# Side-chain replacements in a minibinder against a Rhizoctonia solani protein

This site asks a binder to handle two kinds of chemistry at once. Loops rich in glycine and nonpolar residues offer exposed backbone and oily surface, while several arginines close by bring positive charge and long, flexible side chains. The target is the NADH:ubiquinone oxidoreductase intermediate-associated protein 30 domain-containing protein of Rhizoctonia solani, possibly just one domain of it.

Target sequence: MSTTIFPPWLTSEWETVDDRIRGGKSVSTLQERNVGDGMWFSGTLDITALGGAGFASQRFRFSDKLLHLPRPEFQGIRLTLSPQPITLQNPREFTFILNTEPITHRPDGRVESRINWEAVFTDSAPSWDLAFDMFRATYRGRPVDPAPAFDSSTIYDLSLMCRSAFGKQYGPFQLHILSVEAIKLER

Starting binder, 68 residues: QSLLDEFKFRESEFLKEYGDKLPGMSIEEIEQLFMKYALEKTGISPMSDEFDDLSKFMKDFLKKLKEQ

The two are predicted to dock like this:
């Protein structure tokens, strides 16, 4: 049993967070090419800047109505993907990110760092069940130790990211996502 | 340990490991090598606010290398 999060994709509410904010050259887009045909997360990972630590991402902020997926009723996220064409760096690795704290700003105006709840998946399978227990907490790029409990009760942001990881993958990428769903516990 | 203290430590270790090779490298090559080294050792994400501090530290480091 599942509850649909996307579609509708609400494309105008997604924001691009590519490594150009740090002087990088990677780019991404999130586009619905045809109504009802899913969403394309596409772009290019650059490895010539940032010491090869480039990234491209798209972020959805649940500003009007926050996403509430409390356990035990909800157990995780289901991604349904379309078959991907063969690439030079197949399979591509992607990161699904949830944030359980709102974006805030430091006194100097910069965005304050938050705990990122991350789950990794690839384009090698048509479906991924990302159980909440698979999500790992990171803060400023580092694992949080000891790991806090993941609290899915209120989710402020959802992001899709592709990163080069110092050249482990680079160049063009394309991910065709048909749906994002919340997995409900069956009785 | 403060973030600046960690960057100074990583600079000293970088020079210990790569110092003999730097004269044969362009400033751009040194920048990318140091950036990669520092990010790998610190675990700093280029998405985090700490990256801005590292970037500033690196620019000061490269400026000092040019003065030598």
């Amino acid at each position: 049993m599942s509850t649909t999060i996307f579609p509708p994709w609400l494309t105008s509410e997604w924001e691009t967070v590519d490594d150009r904010i740090r002087g990088g050259k990677s780019v991404s887009t999130l586009q619905e090419r045809n109504v009802g045909d899913g969403m394309w997360f596409s772009g290019t990972l650059d490895i010539t800047a940032l010491g090869g630590a480039g990234f491209a991402s798209q972020r959805f902020r649940f500003s009007d109505k926050l996403l509430h997926l409390p356990r035990p009723e909800f157990q995780g996220i289901r991604l349904t993907l379309s078959p991907q064409p063969i690439t030079l760096q197949n399979p591509r690795e992607f990161t699904f990110i949830l944030n359980t704290e709102p974006i805030t700003h430091r006194p100097d105006g910069r965005v304050e760092s938050r705990i990122n709840w991350e789950a990794v998946f690839t384009d090698s399978a048509p479906s991924w069940d990302l159980a909440f227990d698979m999500f790992r907490a990171t803060y400023r790029g580092r694992p949080v130790d000891p790991a806090p409990a993941f609290d899915s009760s209120t989710i402020y942001d959802l992001s899709l990211m592709c990163r080069s990881a110092f050249g482990k993958q680079y160049g063009p990428f394309q991910l065709h996502i048909l749906s994002v769903e919340a997995i409900k516990l069956e009785r | 340990q403060s973030l600046l203290d960690e960057f100074k430590f990583r600079e000293s270790e970088f020079l210990k490991e790569y110092g003999d090779k730097l004269p044969g490298m362009s400033i751009e090559e040194i920048e990318q090598l140091f950036m990669k080294y520092a990010l790998e050792k610190t675990g700093i994400s280029p998405m985090s606010d700490e990256f801005d501090d590292l970037s500033k530290f690196m620019k000061d480091f490269l400026k000092k290398l040019k003065e030598q």

All structures and binding changes here come from a prediction of each variant's interface, not from measurement. Each step makes one replacement in the working design, the best so far, and is compared with it.

## Step 1: F51→W

Binder F51, in helix 3, rests against target R22 and L50. With tryptophan there, computed binding goes down, and the replacement is dropped. The variant has no reliable docked position; the larger ring may not fit between these neighbours.

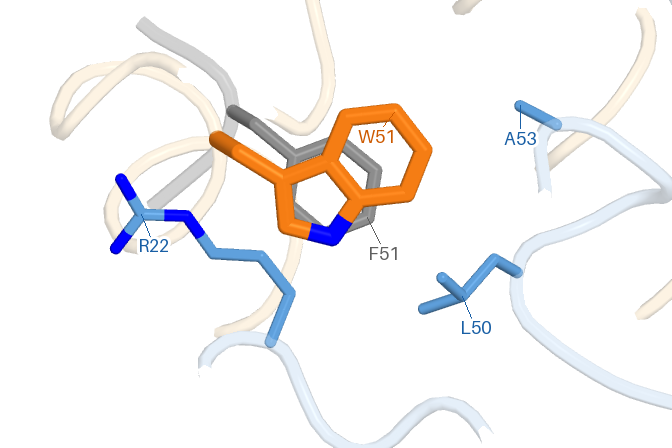
F51→W near target R22, L50 and A53, with the old side chain gray, the new one orange and target residues blue. In every panel, a dashed line is a polar contact in that particular model; the description keeps to bonds found in a majority of the models.

## Step 2: Q32→K

In helix 2, binder Q32 touches target A49 and hydrogen-bonds to the backbone of target L50 and G51. Lysine sends computed binding down, so Q32 stays. The placement becomes uncertain, perhaps because lysine can only donate hydrogen bonds, whereas an amide also accepts them.

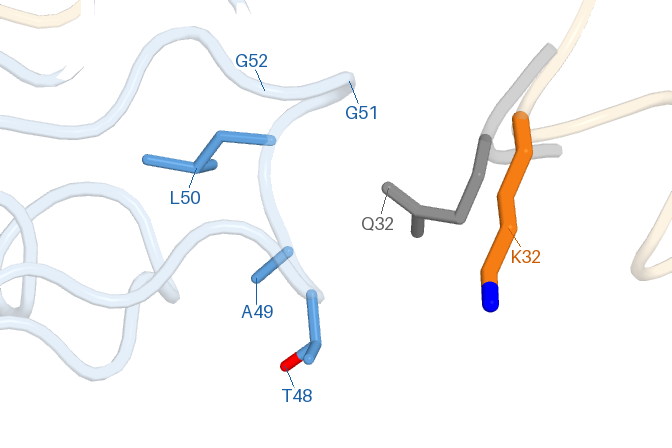
Q32→K beside target A49, L50 and G51.

## Step 3: S48→D

Binder loop residue S48 lies against target R140 and hydrogen-bonds through its backbone to target R22. Computed binding is about level with aspartate, and serine is retained. D48 keeps both contacts and adds a hydrogen bond to the R140 backbone. Meanwhile, binder D49 trades its bonds to target R140 and S113 for contacts with target R22 and R110, and moves away from the like charge of target E112. Gains and losses may cancel.

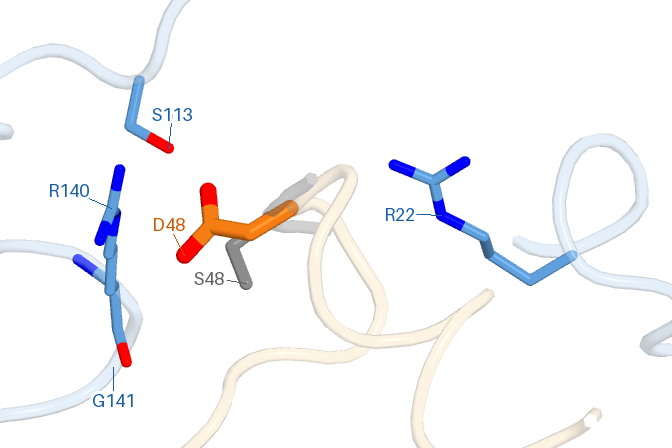
S48→D among target R22, S113 and R140.

## Step 4: P46→M

Binder P46, in the same loop, sits on target A53 and F55, with its backbone bonded to target R22. Computed binding goes down with methionine, which is discarded. No dependable pose emerges, and a long, flexible chain may be a poor fit here.

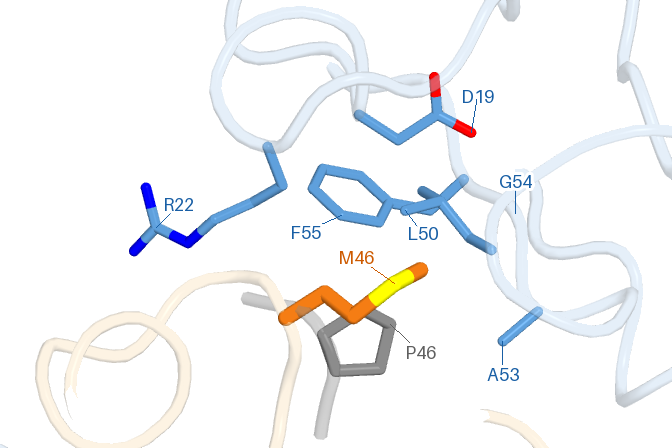
P46→M near target R22, A53 and F55.

## Step 5: E40→Q

Binder E40, in helix 2, leans on target F166. Computed binding goes up, and Q40 enters the working design. Glutamine touches the same ring, so the contacts do not explain the gain, though a neutral amide may suit an aromatic neighbour better than a carboxylate does.

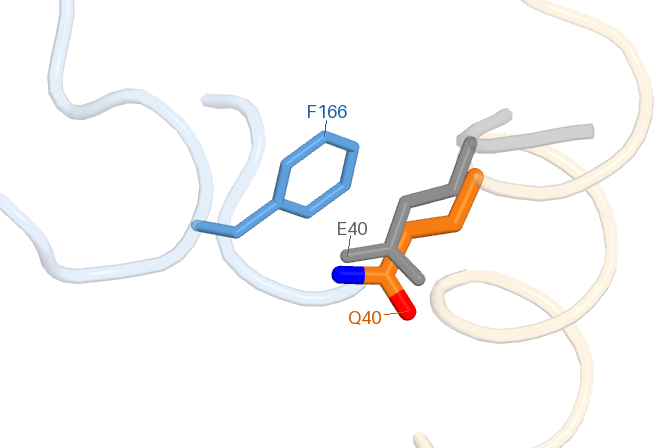
E40→Q beside target F166.

## Step 6: Q32→R

Arginine now replaces the binder glutamine that bonds to the backbone of target L50 and G51. Computed binding goes down sharply, leaving the working design unchanged. As with lysine, the binder is not placed with confidence. Both are longer, charged donors that probably cannot reproduce the amide's geometry.

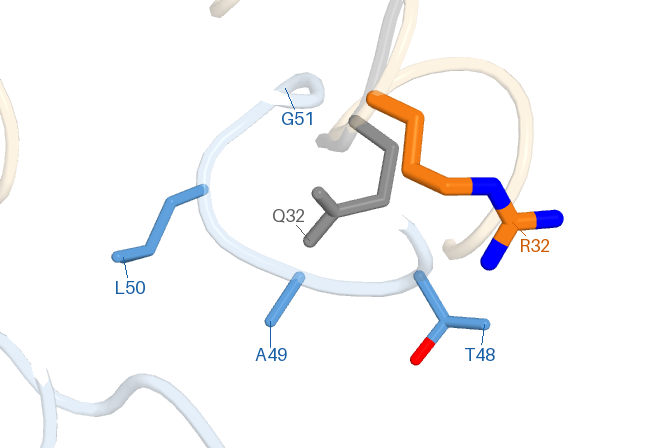
Q32→R beside target A49, L50 and G51.

## Step 7: P46→V

Valine takes the place of the binder proline on target A53 and F55. Computed binding goes up, and V46 is carried forward. It preserves both contacts and the backbone bond to target R22, although binder M47 loses its own bond to that arginine. Taken with the methionine result, this suggests a preference for compact nonpolar side chains, but the contacts do not show why valine outdoes proline.

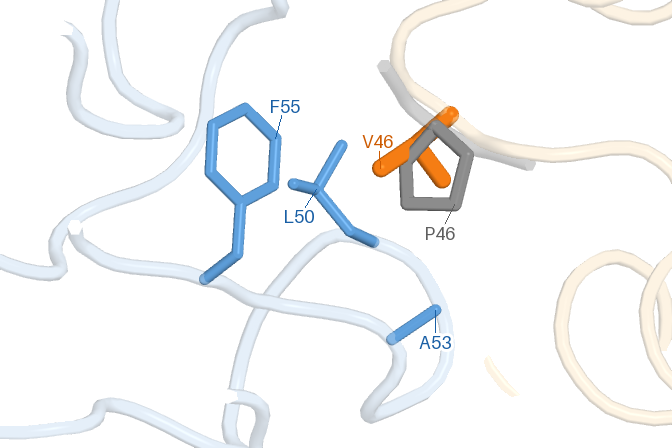
P46→V against target L50, A53 and F55.

## Step 8: D52→P

Binder D52, early in helix 3, forms salt bridges with target R22 and R110. Proline takes computed binding up and joins the working design. P52 only grazes R110, so the gain comes despite losing both bridges. Proline is often well tolerated in a helix's first turn and may stiffen the exit from the binding loop.

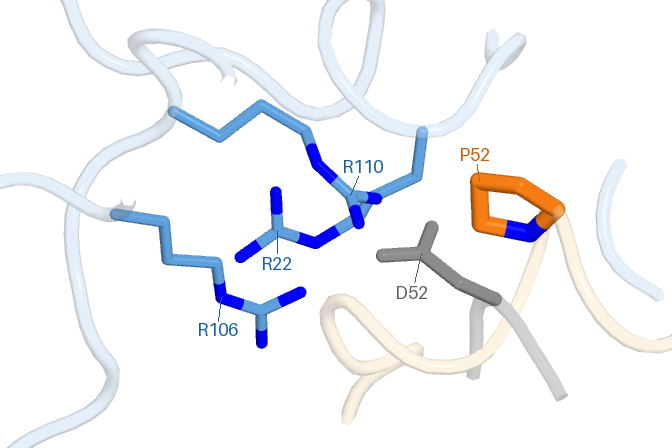
D52→P near target R22, R106 and R110.

## Step 9: L3→M

Binder L3, in helix 1, just brushes target R142. With methionine, computed binding goes down steeply, so leucine remains. M3 lies against target R140, while binder D49 loses its salt bridges to target R106 and R140 and its hydrogen bond to target S113. Binder E50 picks up R106 but approaches the negative target E112. This disturbed polar network is a likely cause.

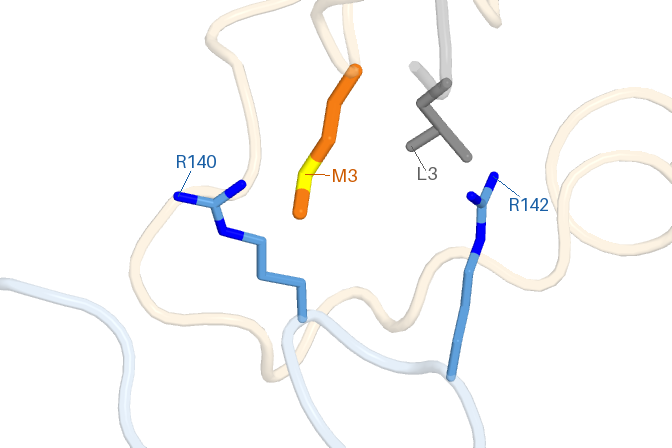
L3→M near target R140 and R142.

## Step 10: K36→L

Binder K36 reaches from helix 2 to touch target G51 and F166. Leucine brings computed binding far down and is rejected. The pose is uncertain; a shorter, branched chain may fail to lie along both residues as lysine does.

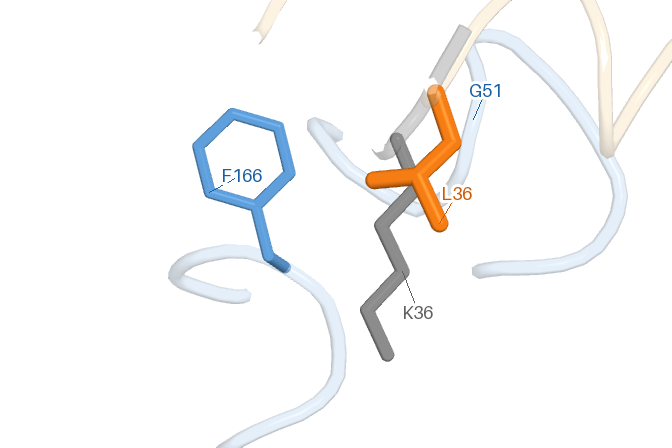
K36→L beside target G51 and F166.

## Step 11: D49→N

Binder loop residue D49 makes salt bridges with target R106 and R140 and a hydrogen bond with target S113. Computed binding goes down heavily, and aspartate is kept. No reliable arrangement is found for the variant. Since asparagine is nearly the same shape, the missing charge is the probable reason.

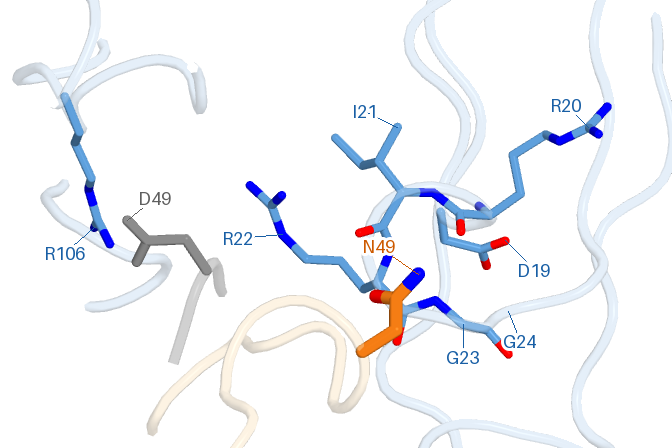
D49→N, with the variant laid onto the earlier pose, near target I21, R22 and R106.

## Step 12: E50→V

At the start of helix 3, binder E50 lies along target R140 and pairs with the charge of target R142. Valine drives computed binding far down and is not adopted. The docking is unresolved, plausibly because valine has neither the reach nor the charge to engage these arginines.

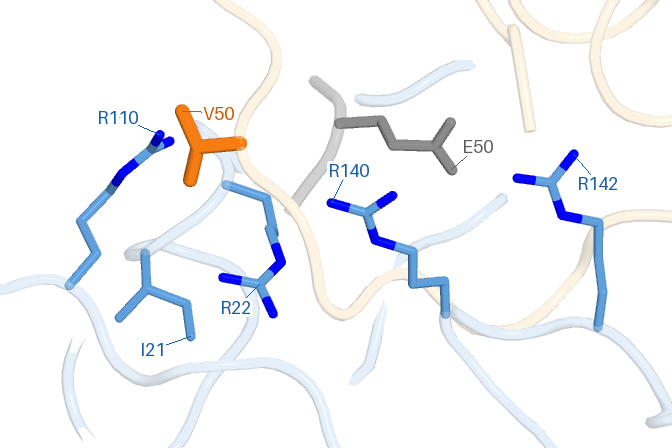
E50→V, with the variant laid onto the earlier pose, near target R140 and R142.

## Step 13: I44→Y

Binder loop residue I44 contacts target G141 and R142. Computed binding goes up with tyrosine, and Y44 becomes part of the working design. It lies against target R140 and R142 and hydrogen-bonds to the latter. Binder V46 also gains contact with target L50, and binder P52 with target R22. An aromatic ring with a polar tip suits arginine, which may account for the improvement.

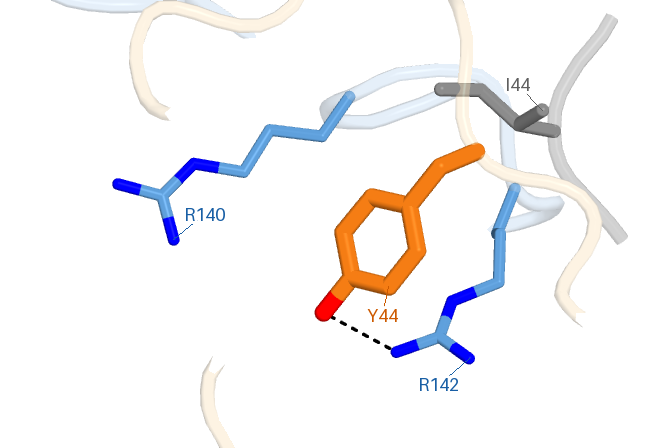
I44→Y beside target R140 and R142, with the old binder laid onto the new pose.

## Step 14: E50→V with Y44 present

In this background, binder E50 both touches target R140 and forms its salt bridge there. Computed binding again goes down sharply, so E50 stays. The pose is once more uncertain, suggesting that tyrosine cannot stand in for the nearby acid.

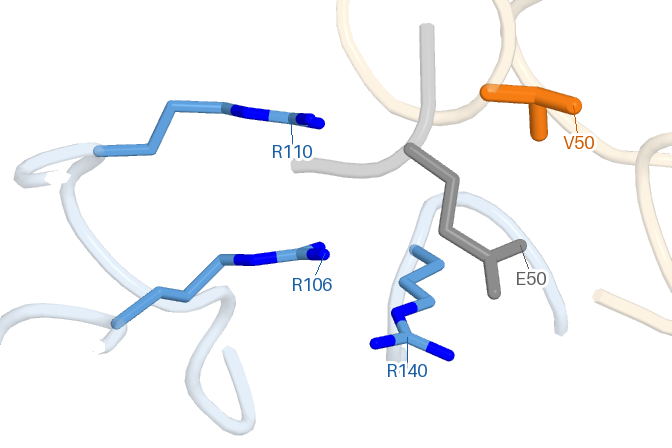
E50→V, with the variant laid onto the earlier pose, near target R106, R110 and R140.

## Step 15: K56→A

Binder K56, in helix 3, has no lasting contact with the target. Alanine sends computed binding far down and is set aside. A56 makes no steady contact either, but binder S45 loses a backbone-to-backbone hydrogen bond with target R140. An indirect effect on the loop is possible.

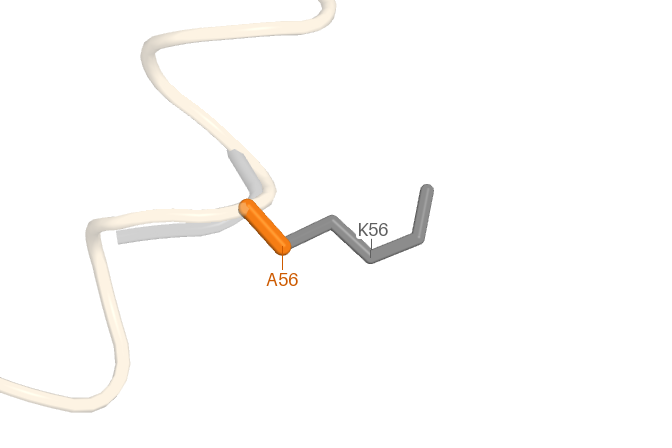
K56→A, with no target residue close enough to be drawn.

## Step 16: E28→N

Binder E28, in helix 2, also lacks a steady target contact. Computed binding goes down by a wide margin, and glutamate remains. N28 gains no partner, so the contacts leave this unexplained. Asparagine's weaker tendency to form helices might contribute.

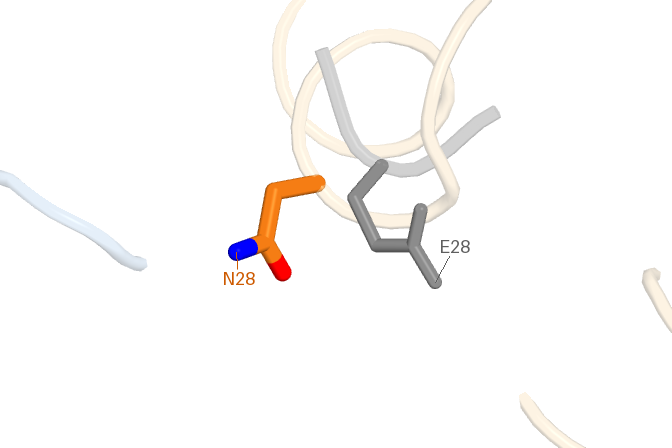
E28→N, with no target residue close enough to be drawn.

## Step 17: M47→T

Binder loop residue M47 rests on target F55, and in the working design its backbone again bonds to target R22. With threonine, computed binding goes down steeply, so methionine is retained. The variant has no trustworthy pose; a short, polar side chain probably cannot cover the ring.

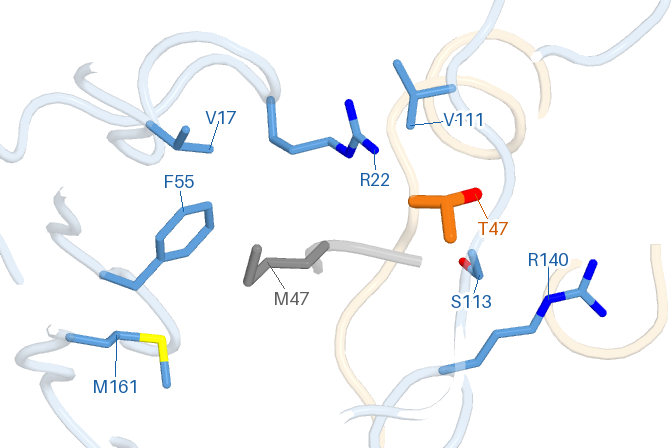
M47→T, with the variant laid onto the earlier pose, near target V17, R22, F55 and M161.

## Step 18: Q32→H

Histidine replaces binder Q32, which still touches target A49 and bonds to the backbone of target L50 and G51. Computed binding goes down, and glutamine is kept. H32 merely touches G51, without those hydrogen bonds. All three replacements here point to a need for glutamine's particular reach and bonding pattern.

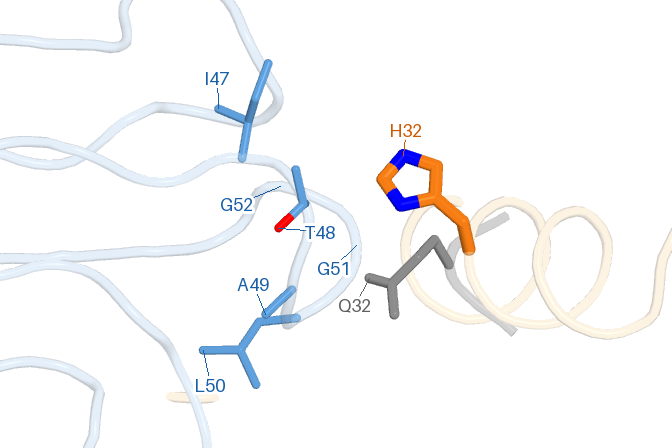
Q32→H beside target A49, L50 and G51.

## The design with E40→Q, I44→Y, P46→V and D52→P

The best design overall is the one from step 13. Its computed binding is far above that of the start, and its interface is predicted with confidence.

Final binder: QSLLDEFKFRESEFLKEYGDKLPGMSIEEIEQLFMKYALQKTGYSVMSDEFPDLSKFMKDFLKKLKEQ

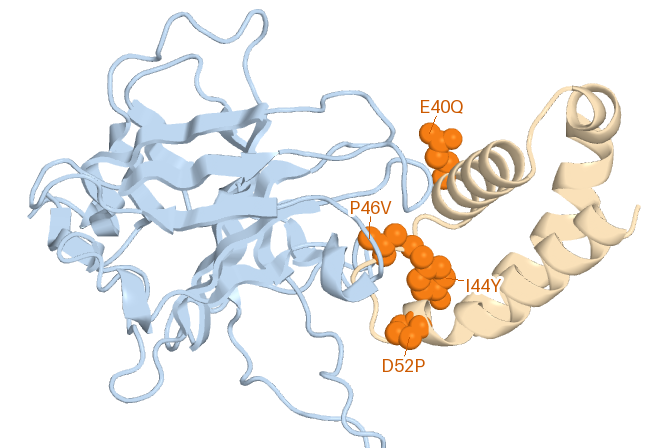
The final complex, with the target pale blue, the binder pale orange and side chains that differ from the start as orange spheres.

## What the target wants

Along the target's L50–G51 loop and F166, the predictions favor binder glutamine at 32 for backbone hydrogen bonds, lysine over leucine at 36, and neutral glutamine over glutamate at 40. Around target L50, A53 and F55, they favor closely sized nonpolar groups on the binder: valine at 46, methionine at 47 and phenylalanine rather than tryptophan at 51.

Among the target's arginines, the modelled interface relies on acids at binder 49 and 50, benefits from tyrosine at 44, and anchors R22 with the backbone of binder 46–48. More negative charge is not always favored: aspartate adds nothing at 48 and is outdone by proline at 52.

The predictions argue against neutralizing binder 49 or 50, displacing its Q32 amide, or enlarging 46 or 51. They also caution against treating peripheral positions as free, since the replacements at binder L3, E28 and K56 each carry a large computed cost.